# A nanobody against a helical patch of a Dabb family protein

A lysine stands out at this site, with the nanobody's CDR3 loop gathered around it. It belongs to the target, a bacterial Dabb family protein, and shares a mostly helical surface with a cluster of nonpolar side chains and a glutamate.

Target sequence: MIKHIVFFKLSEDGMNQKDEIVNKLNNLKNEIDFIVDLEVGLNFAQEDRACDISLIVILNSKEDLEAYAVHDKHIPVVQFIKQYATESKVVDYEVK

Starting nanobody (VHH): EVQLVESGGGLVQAGGSLRLSCVASGISLRGKLLAWYRQPPGNERDWVATILNRVTSYADSVKGRFTVSRDNAKNTLYLQMNSLEPEDTATYYCWDVSDNIWGQGTLVTVSS

This is the structural model for those sequences.
Amino acid sequence: MIKHIVFFKLSEDGMNQKDEIVNKLNNLKNEIDFIVDLEVGLNFAQEDRACDISLIVILNSKEDLEAYAVHDKHIPVVQFIKQYATESKVVDYEVK
Amino acid sequence: EVQLVESGGGLVQAGGSLRLSCVASGISLRGKLLAWYRQPPGNERDWVATILNRVTSYADSVKGRFTVSRDNAKNTLYLQMNSLEPEDTATYYCWDVSDNIWGQGTLVTVSS
Repeated sequence: MIKHIVFFKLSEDGMNQKDEIVNKLNNLKNEIDFIVDLEVGLNFAQEDRACDISLIVILNSKEDLEAYAVHDKHIPVVQFIKQYATESKVVDYEVK
Repeated sequence: EVQLVESGGGLVQAGGSLRLSCVASGISLRGKLLAWYRQPPGNERDWVATILNRVTSYADSVKGRFTVSRDNAKNTLYLQMNSLEPEDTATYYCWDVSDNIWGQGTLVTVSS
């Protein structure tokens, strides 16, 4: 199994859109049927290194990760988030 | 300077074909998540196609007619458009999703 983990930092305008971003990310689980599980989190800690939103996606394989990346339901969500994210960082790893 | 430059747009009759190119300079397209979008006159930008490595995805409206591809040696993303219809009239943009960089666009006009 694969965990795909993304952290986003948002612009000031992006903070005003955080609930919409969360809703769009959460809906991916309903729209992409090979997603095993998906979790979206809003950061509550106040520190310099903190990001604003976390996304955790659980997938069965590396092939499903690539299919997720190009998926017709995923790309418009990425476009929306990229208007508001100043930074994103990703870790992809196998769970054994 | 990092740039994406689209070319290959123009006027074509319905049923015709065009091949769009998106040449990157200042950055490599290898390993990048890349997309084509289009903006019909007076409308929002619509997603057309996406490629990551060899995996592709297409909007329903273009499936079977359009093919996205890449040539890493030429640092170029392509969109082959066949069986063009008047509703394909739009400005076409390439987007390096990974780096969040858009091209300037190339106009495609399909006449009936």

All structures and outcomes here are a model's predictions, and none is a laboratory measurement. Numbering is sequential along each chain and follows no antibody scheme. Swaps are always in the binder, and each variant is built on and compared with the reference, the best design so far.

## CDR1, CDR2 and the CDR3 asparagine

What happens with L33Q and I51F? In CDR1, L33 rests on target A69, while I51 in CDR2 only grazes target V70.

Computed binding falls sharply, and the model cannot place the nanobody with confidence. A polar glutamine may suit the alanine poorly, or the phenylalanine may crowd CDR2.

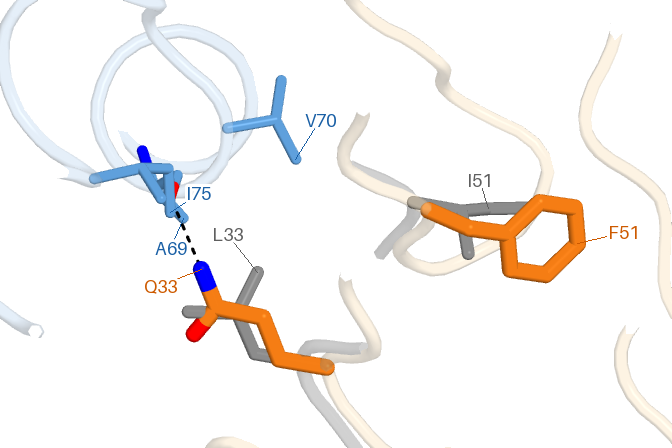
L33Q and I51F, with old side chains in gray, new ones in orange, and target A69, V70 and I75 in blue. Throughout, dashed lines are the polar contacts of just the one model drawn; the description keeps to bonds found in a majority of the models.

How do L33I and N100E fare? L33 meets target A69, and N100 in CDR3 lies against target K82 and hydrogen-bonds to its backbone.

This variant is far less likely to bind, by the model, and has no reliable pose. Glutamate might seem a natural partner for lysine, but its side chain cannot donate a hydrogen bond as asparagine's can. Isoleucine's different branching could also matter.

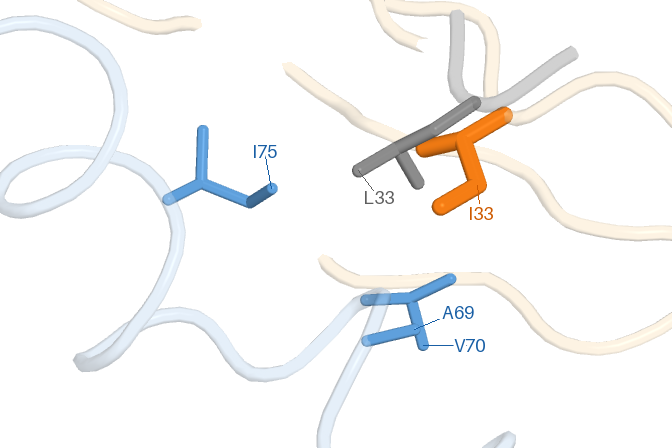
L33I beside target A69, V70 and I75.

What about S57G with N100V? S57 in CDR2 touches target V70 and N100 touches target K82, each hydrogen-bonding to its partner's backbone.

Computed binding goes down steeply. G57 hardly reaches V70, and V100 keeps only its packing against K82. Binder V55 gains contact with V70, but binder V97 loses its backbone bond to K82. The missing hydrogen bonds are a likely cause.

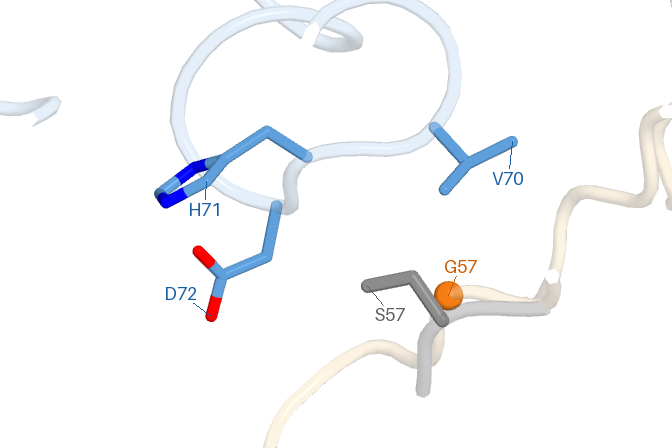
S57G with target V70, H71 and D72.

What if N53S and N100M replace two asparagines? N53 in CDR2 hydrogen-bonds to target E66, and N100 to the backbone of target K82.

The model finds binding much less likely and settles on no clear arrangement. Serine may be too short to reach E66, and methionine has no side-chain donor.

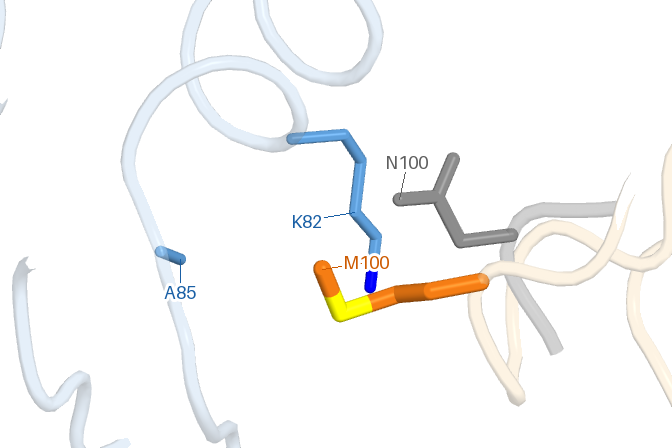
N100M near target K82 and A85.

What follows from T50D and I51L in CDR2? T50 sits against target V70 and I75, and I51 brushes V70.

There is a large drop in computed binding, with no trustworthy pose. Burying a charged aspartate against nonpolar residues is probably costly, though I51L may contribute.

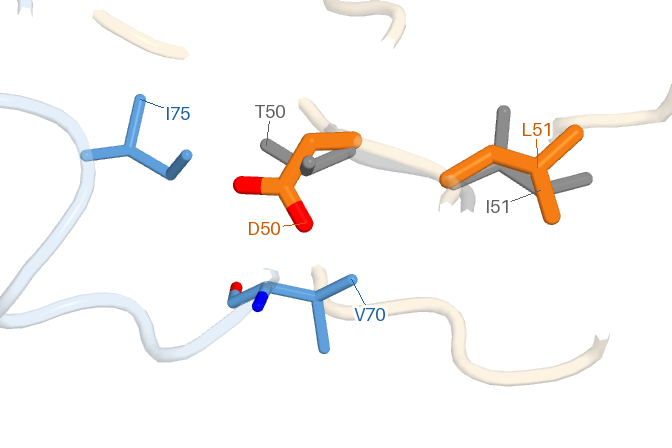
T50D and I51L laid onto the reference pose, with target V70 and I75.

## The loops facing target E66, V70 and K82

How does the model treat L52F with S98I? L52 in CDR2 leans on target E66, and S98 in CDR3 skims target K82.

It rates the variant less likely to bind. F52 reaches target A69 as well as E66, and the backbone of I98 hydrogen-bonds to K82. These added contacts do not explain the decline.

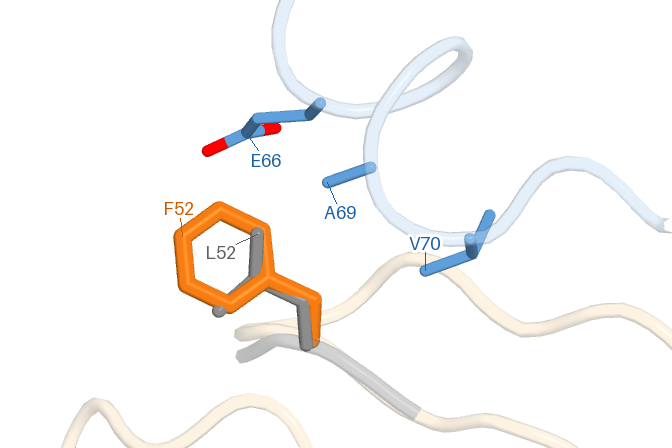
L52F against target E66, A69 and V70.

What do R30E and V97I do? R30 in CDR1 has no lasting contact with the target, while V97 in CDR3 bonds through its backbone to target K82.

Computed binding is about unchanged, and the reference stays. E30 is also unengaged and I97 keeps the bond, though framework Y37 loses contact with target I75. Plausibly, neither swapped side chain contributes much here.

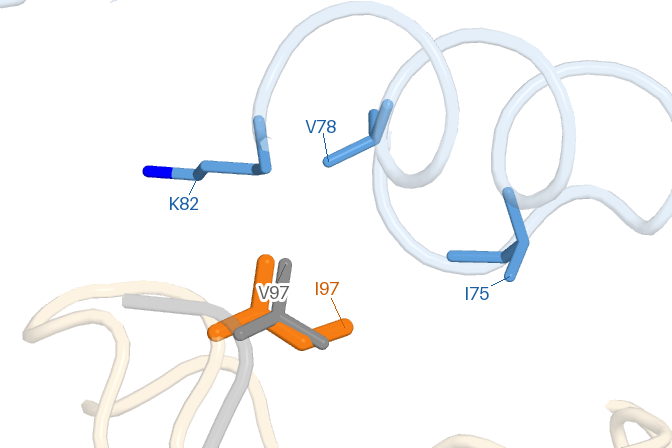
V97I with target I75, V78 and K82.

Where do T56D and S57T lead? T56 lightly touches target V70, while S57 contacts it and bonds to its backbone.

Binding becomes far less likely, by the model. T57 preserves serine's interactions, D56 has no steady partner, and binder V55 loses contact with target E66. The new charge or methyl group may shift CDR2, but the contacts explain little of so large a fall.

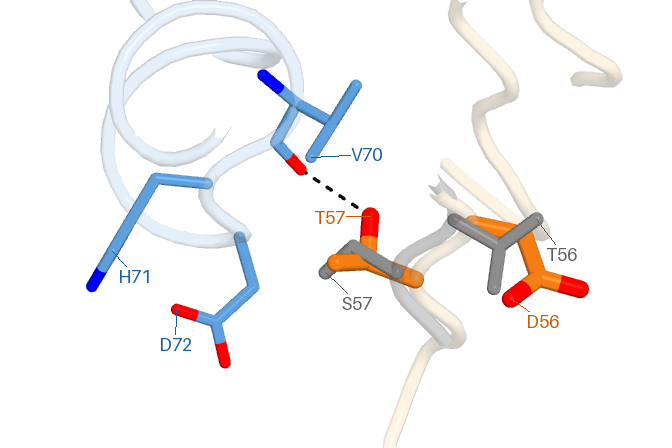
S57T and T56D near target V70, H71 and D72.

What is the effect of L33M and S57M? L33 lies on target A69, and S57 bonds to the backbone of target V70.

Computed binding drops far below the reference, and the pose becomes uncertain. The long methionines may not fit, and position 57 loses its hydrogen-bonding hydroxyl.

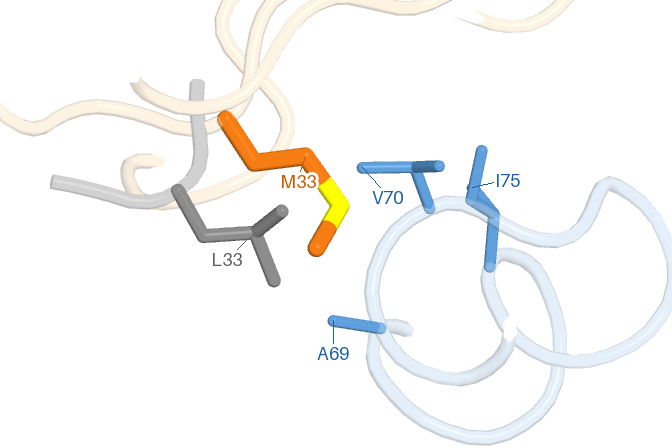
L33M beside target A69, V70 and I75.

What if V55H and N100Y bring in rings? V55 in CDR2 presses on target E66, and N100 holds the backbone of target K82.

By the model, this nanobody is much less likely to bind. No dependable complex emerges, so crowding by either ring, or loss of the asparagine's bond, remains a guess.

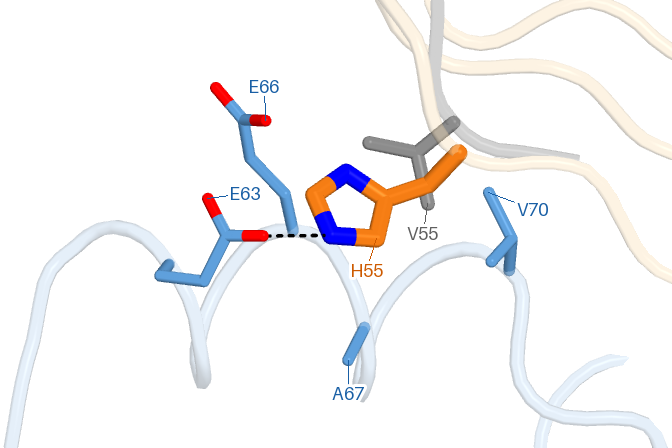
V55H among target E63, E66, A67 and V70.

## The nonpolar center and its flanks

How do T50S and S98G compare with the reference? T50 contacts target V70 and I75, and S98 just reaches target K82.

Computed binding goes up, and this variant becomes the reference. S50 keeps both partners. The backbone bond to K82 passes from binder V97 to G98, and V97 now rests on target V78. Glycine's flexibility may let CDR3 settle, or a smaller residue 50 may fit more easily; the two effects cannot be separated.

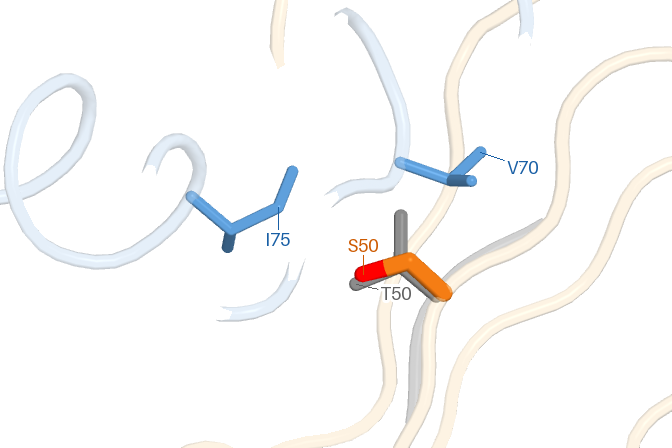
T50S facing target V70 and I75.

What comes of S50A and L52V? S50 meets target V70 and I75, while L52 meets target E66.

The model finds binding more likely, so both swaps join G98 in a new reference. A50 retains the contacts, and V52 touches V70 as well as E66. Binder N100 bonds to the backbone of target K82, as it does in the starting design, while framework Y37 loses its bond to target Q79. Small nonpolar side chains probably suit the surface around V70, where a buried hydroxyl would have to shed its water.

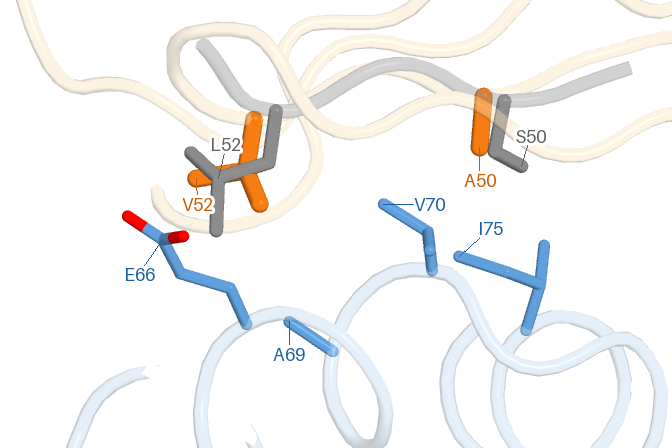
L52V and S50A with target E66, A69, V70 and I75.

What about V52W with N100S? V52 spans target E66 and V70, and N100 bonds to the backbone of target K82.

Computed binding goes down heavily. W52 covers target L65, E66 and A69 but leaves V70, and S100 touches K82 without the bond. Binder Y37 regains its bond to target Q79, while binder D60 comes close to the like-charged target D72. The bulky ring may tilt the nanobody, and the lost bond and repulsion could add to the cost.

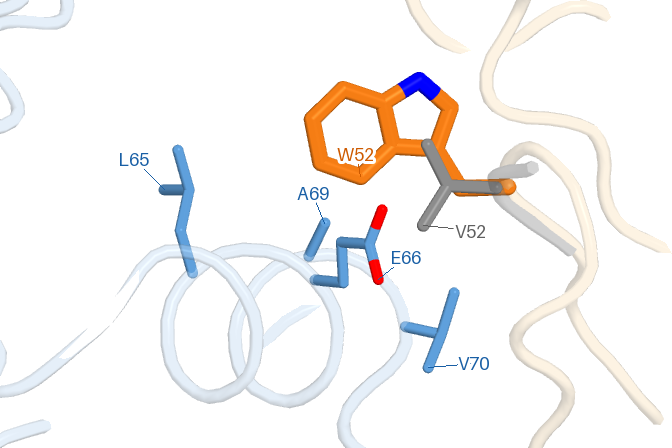
V52W against target L65, E66, A69 and V70.

How do L33F and S57R turn out? In the current reference, L33 nestles among target A69, V70 and I75, and S57 bonds to the V70 backbone.

The variant is far less likely to bind, by the model, which finds no convincing placement. Both replacements may be too large for these close contacts.

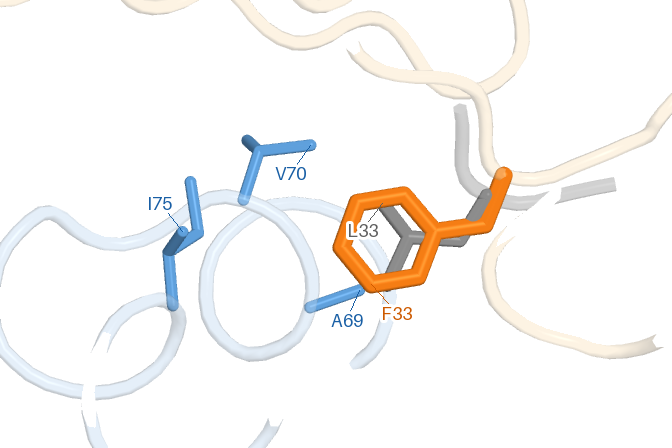
L33F beside target A69, V70 and I75.

What happens when V52L and G98S restore two starting residues? V52 touches target E66 and V70, and the backbone of G98 bonds to target K82.

Computed binding goes down. L52 keeps only E66, S98 scarcely meets K82, and the backbone bond returns to binder V97. Since A50 is still present, V52, G98 or both appear to contribute to the reference's advantage.

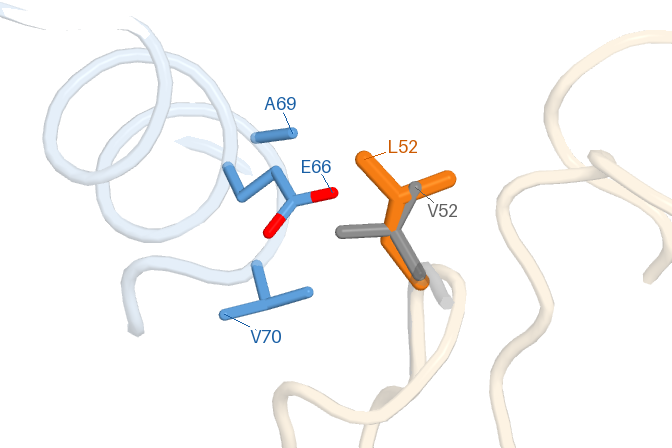
V52L near target E66, A69 and V70.

## The CDR2 tip at target E66

What do I51L and N53W change? I51 makes glancing contact with target V70, and N53 hydrogen-bonds to target E66.

The model makes binding much less likely. L51 remains marginal, and W53 lies against E66 without a hydrogen bond. Packing is probably a poor substitute for a well-placed polar partner.

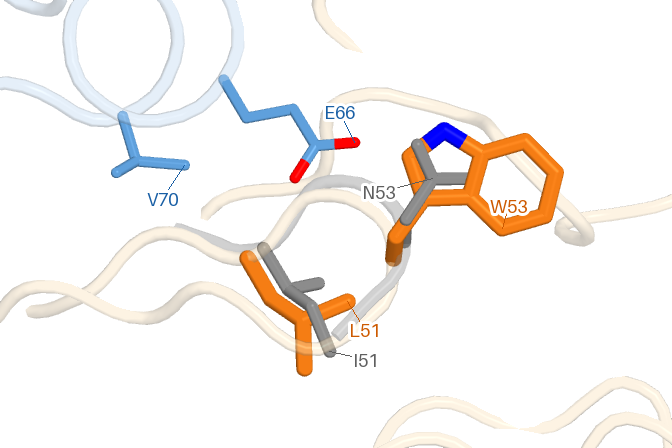
N53W and I51L with target E66 and V70.

How does V52L fare alongside V55A? Both valines contact target E66, and V52 also contacts target V70.

This pair lowers computed binding. L52 gives up V70, while A55 touches both target residues. The result fits a preference for valine at 52, although V55A may share the responsibility.

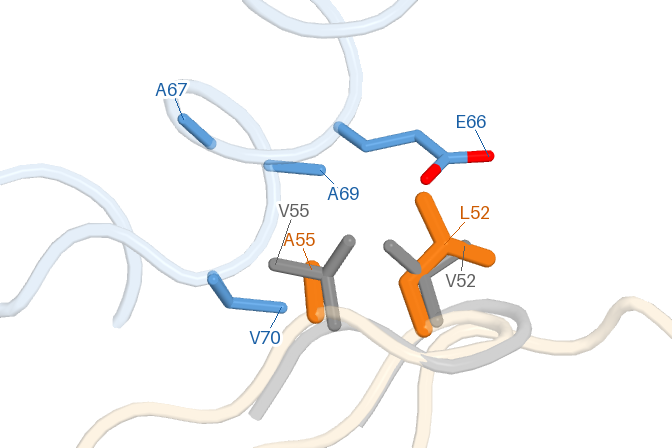
V52L and V55A among target E66, A67, A69 and V70.

What if N53Q and V97I each add a carbon? N53 bonds to target E66, and V97 rests on target V78.

Computed binding falls a long way. Q53 touches E66 but loses the hydrogen bond. I97 keeps V78 and adds a backbone bond to target K82, and binder Y37 bonds to target Q79. Because V97I is tolerated in an earlier variant, albeit on another reference, glutamine's extra length is the likelier cause.

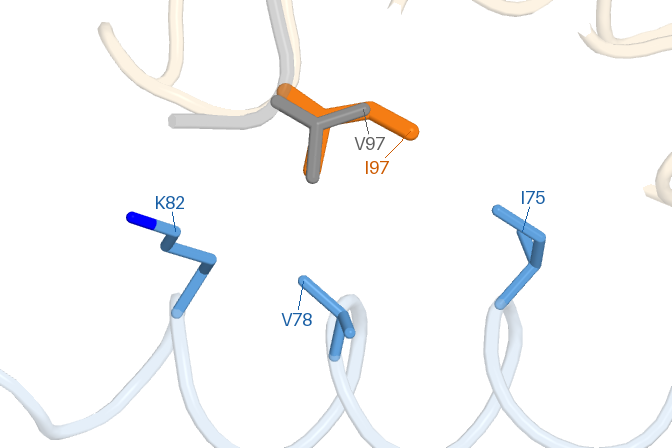
V97I near target I75, V78 and K82.

What results from V55F and S57F? V55 lies against target E66, and S57 bonds to the backbone of target V70.

Binding is far less likely, by the model, and the pose is unresolved. The rings may overfill the space under CDR2, and F57 cannot make serine's hydrogen bond.

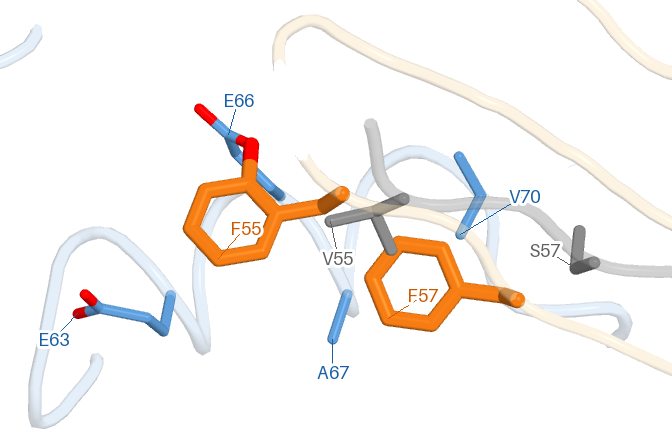
S57F and V55F with target E63, E66, A67 and V70.

## The whole interface

The best design overall carries T50A, L52V and S98G. The model rates it more likely to bind than the start and is confident in its interface.

Final sequence: EVQLVESGGGLVQAGGSLRLSCVASGISLRGKLLAWYRQPPGNERDWVAAIVNRVTSYADSVKGRFTVSRDNAKNTLYLQMNSLEPEDTATYYCWDVGDNIWGQGTLVTVSS

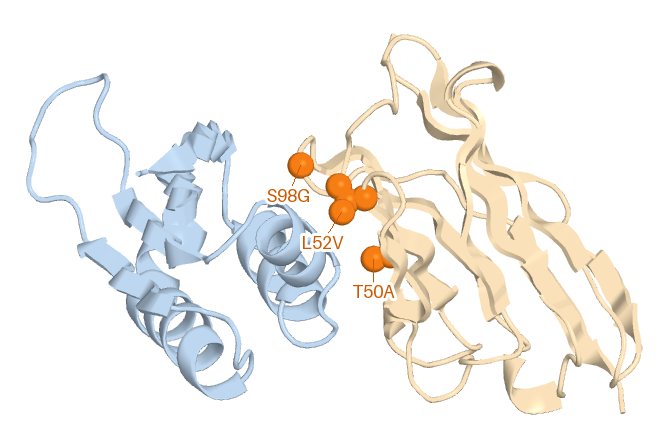
The final complex, with the target in pale blue, the binder in pale orange, and side chains that differ from the start as orange spheres.

What does this target want from a binder?

The predictions favor compact nonpolar side chains around target A69, V70 and I75, supplied by binder L33, A50 and V52. Short polar residues flank them: binder N53 bonds to target E66, S57 to the backbone of target V70, and N100 to the backbone of target K82. Binder V55 and V97 add packing, while the flexible G98 offers its backbone to K82. Binder Y37, W47 and W95 lay aromatic surface along the target from D72 to K82, though no swap tests them.

The predictions disfavor bulky residues at binder positions 52, 55 and 57, a negative charge at 50, and every tested replacement of L33, N53, S57 or N100. Since all swaps come in pairs, these individual preferences are inferences. Together they favor keeping the hydrogen bonds and fitting small side chains around target V70 over adding bulk to reach more of the surface.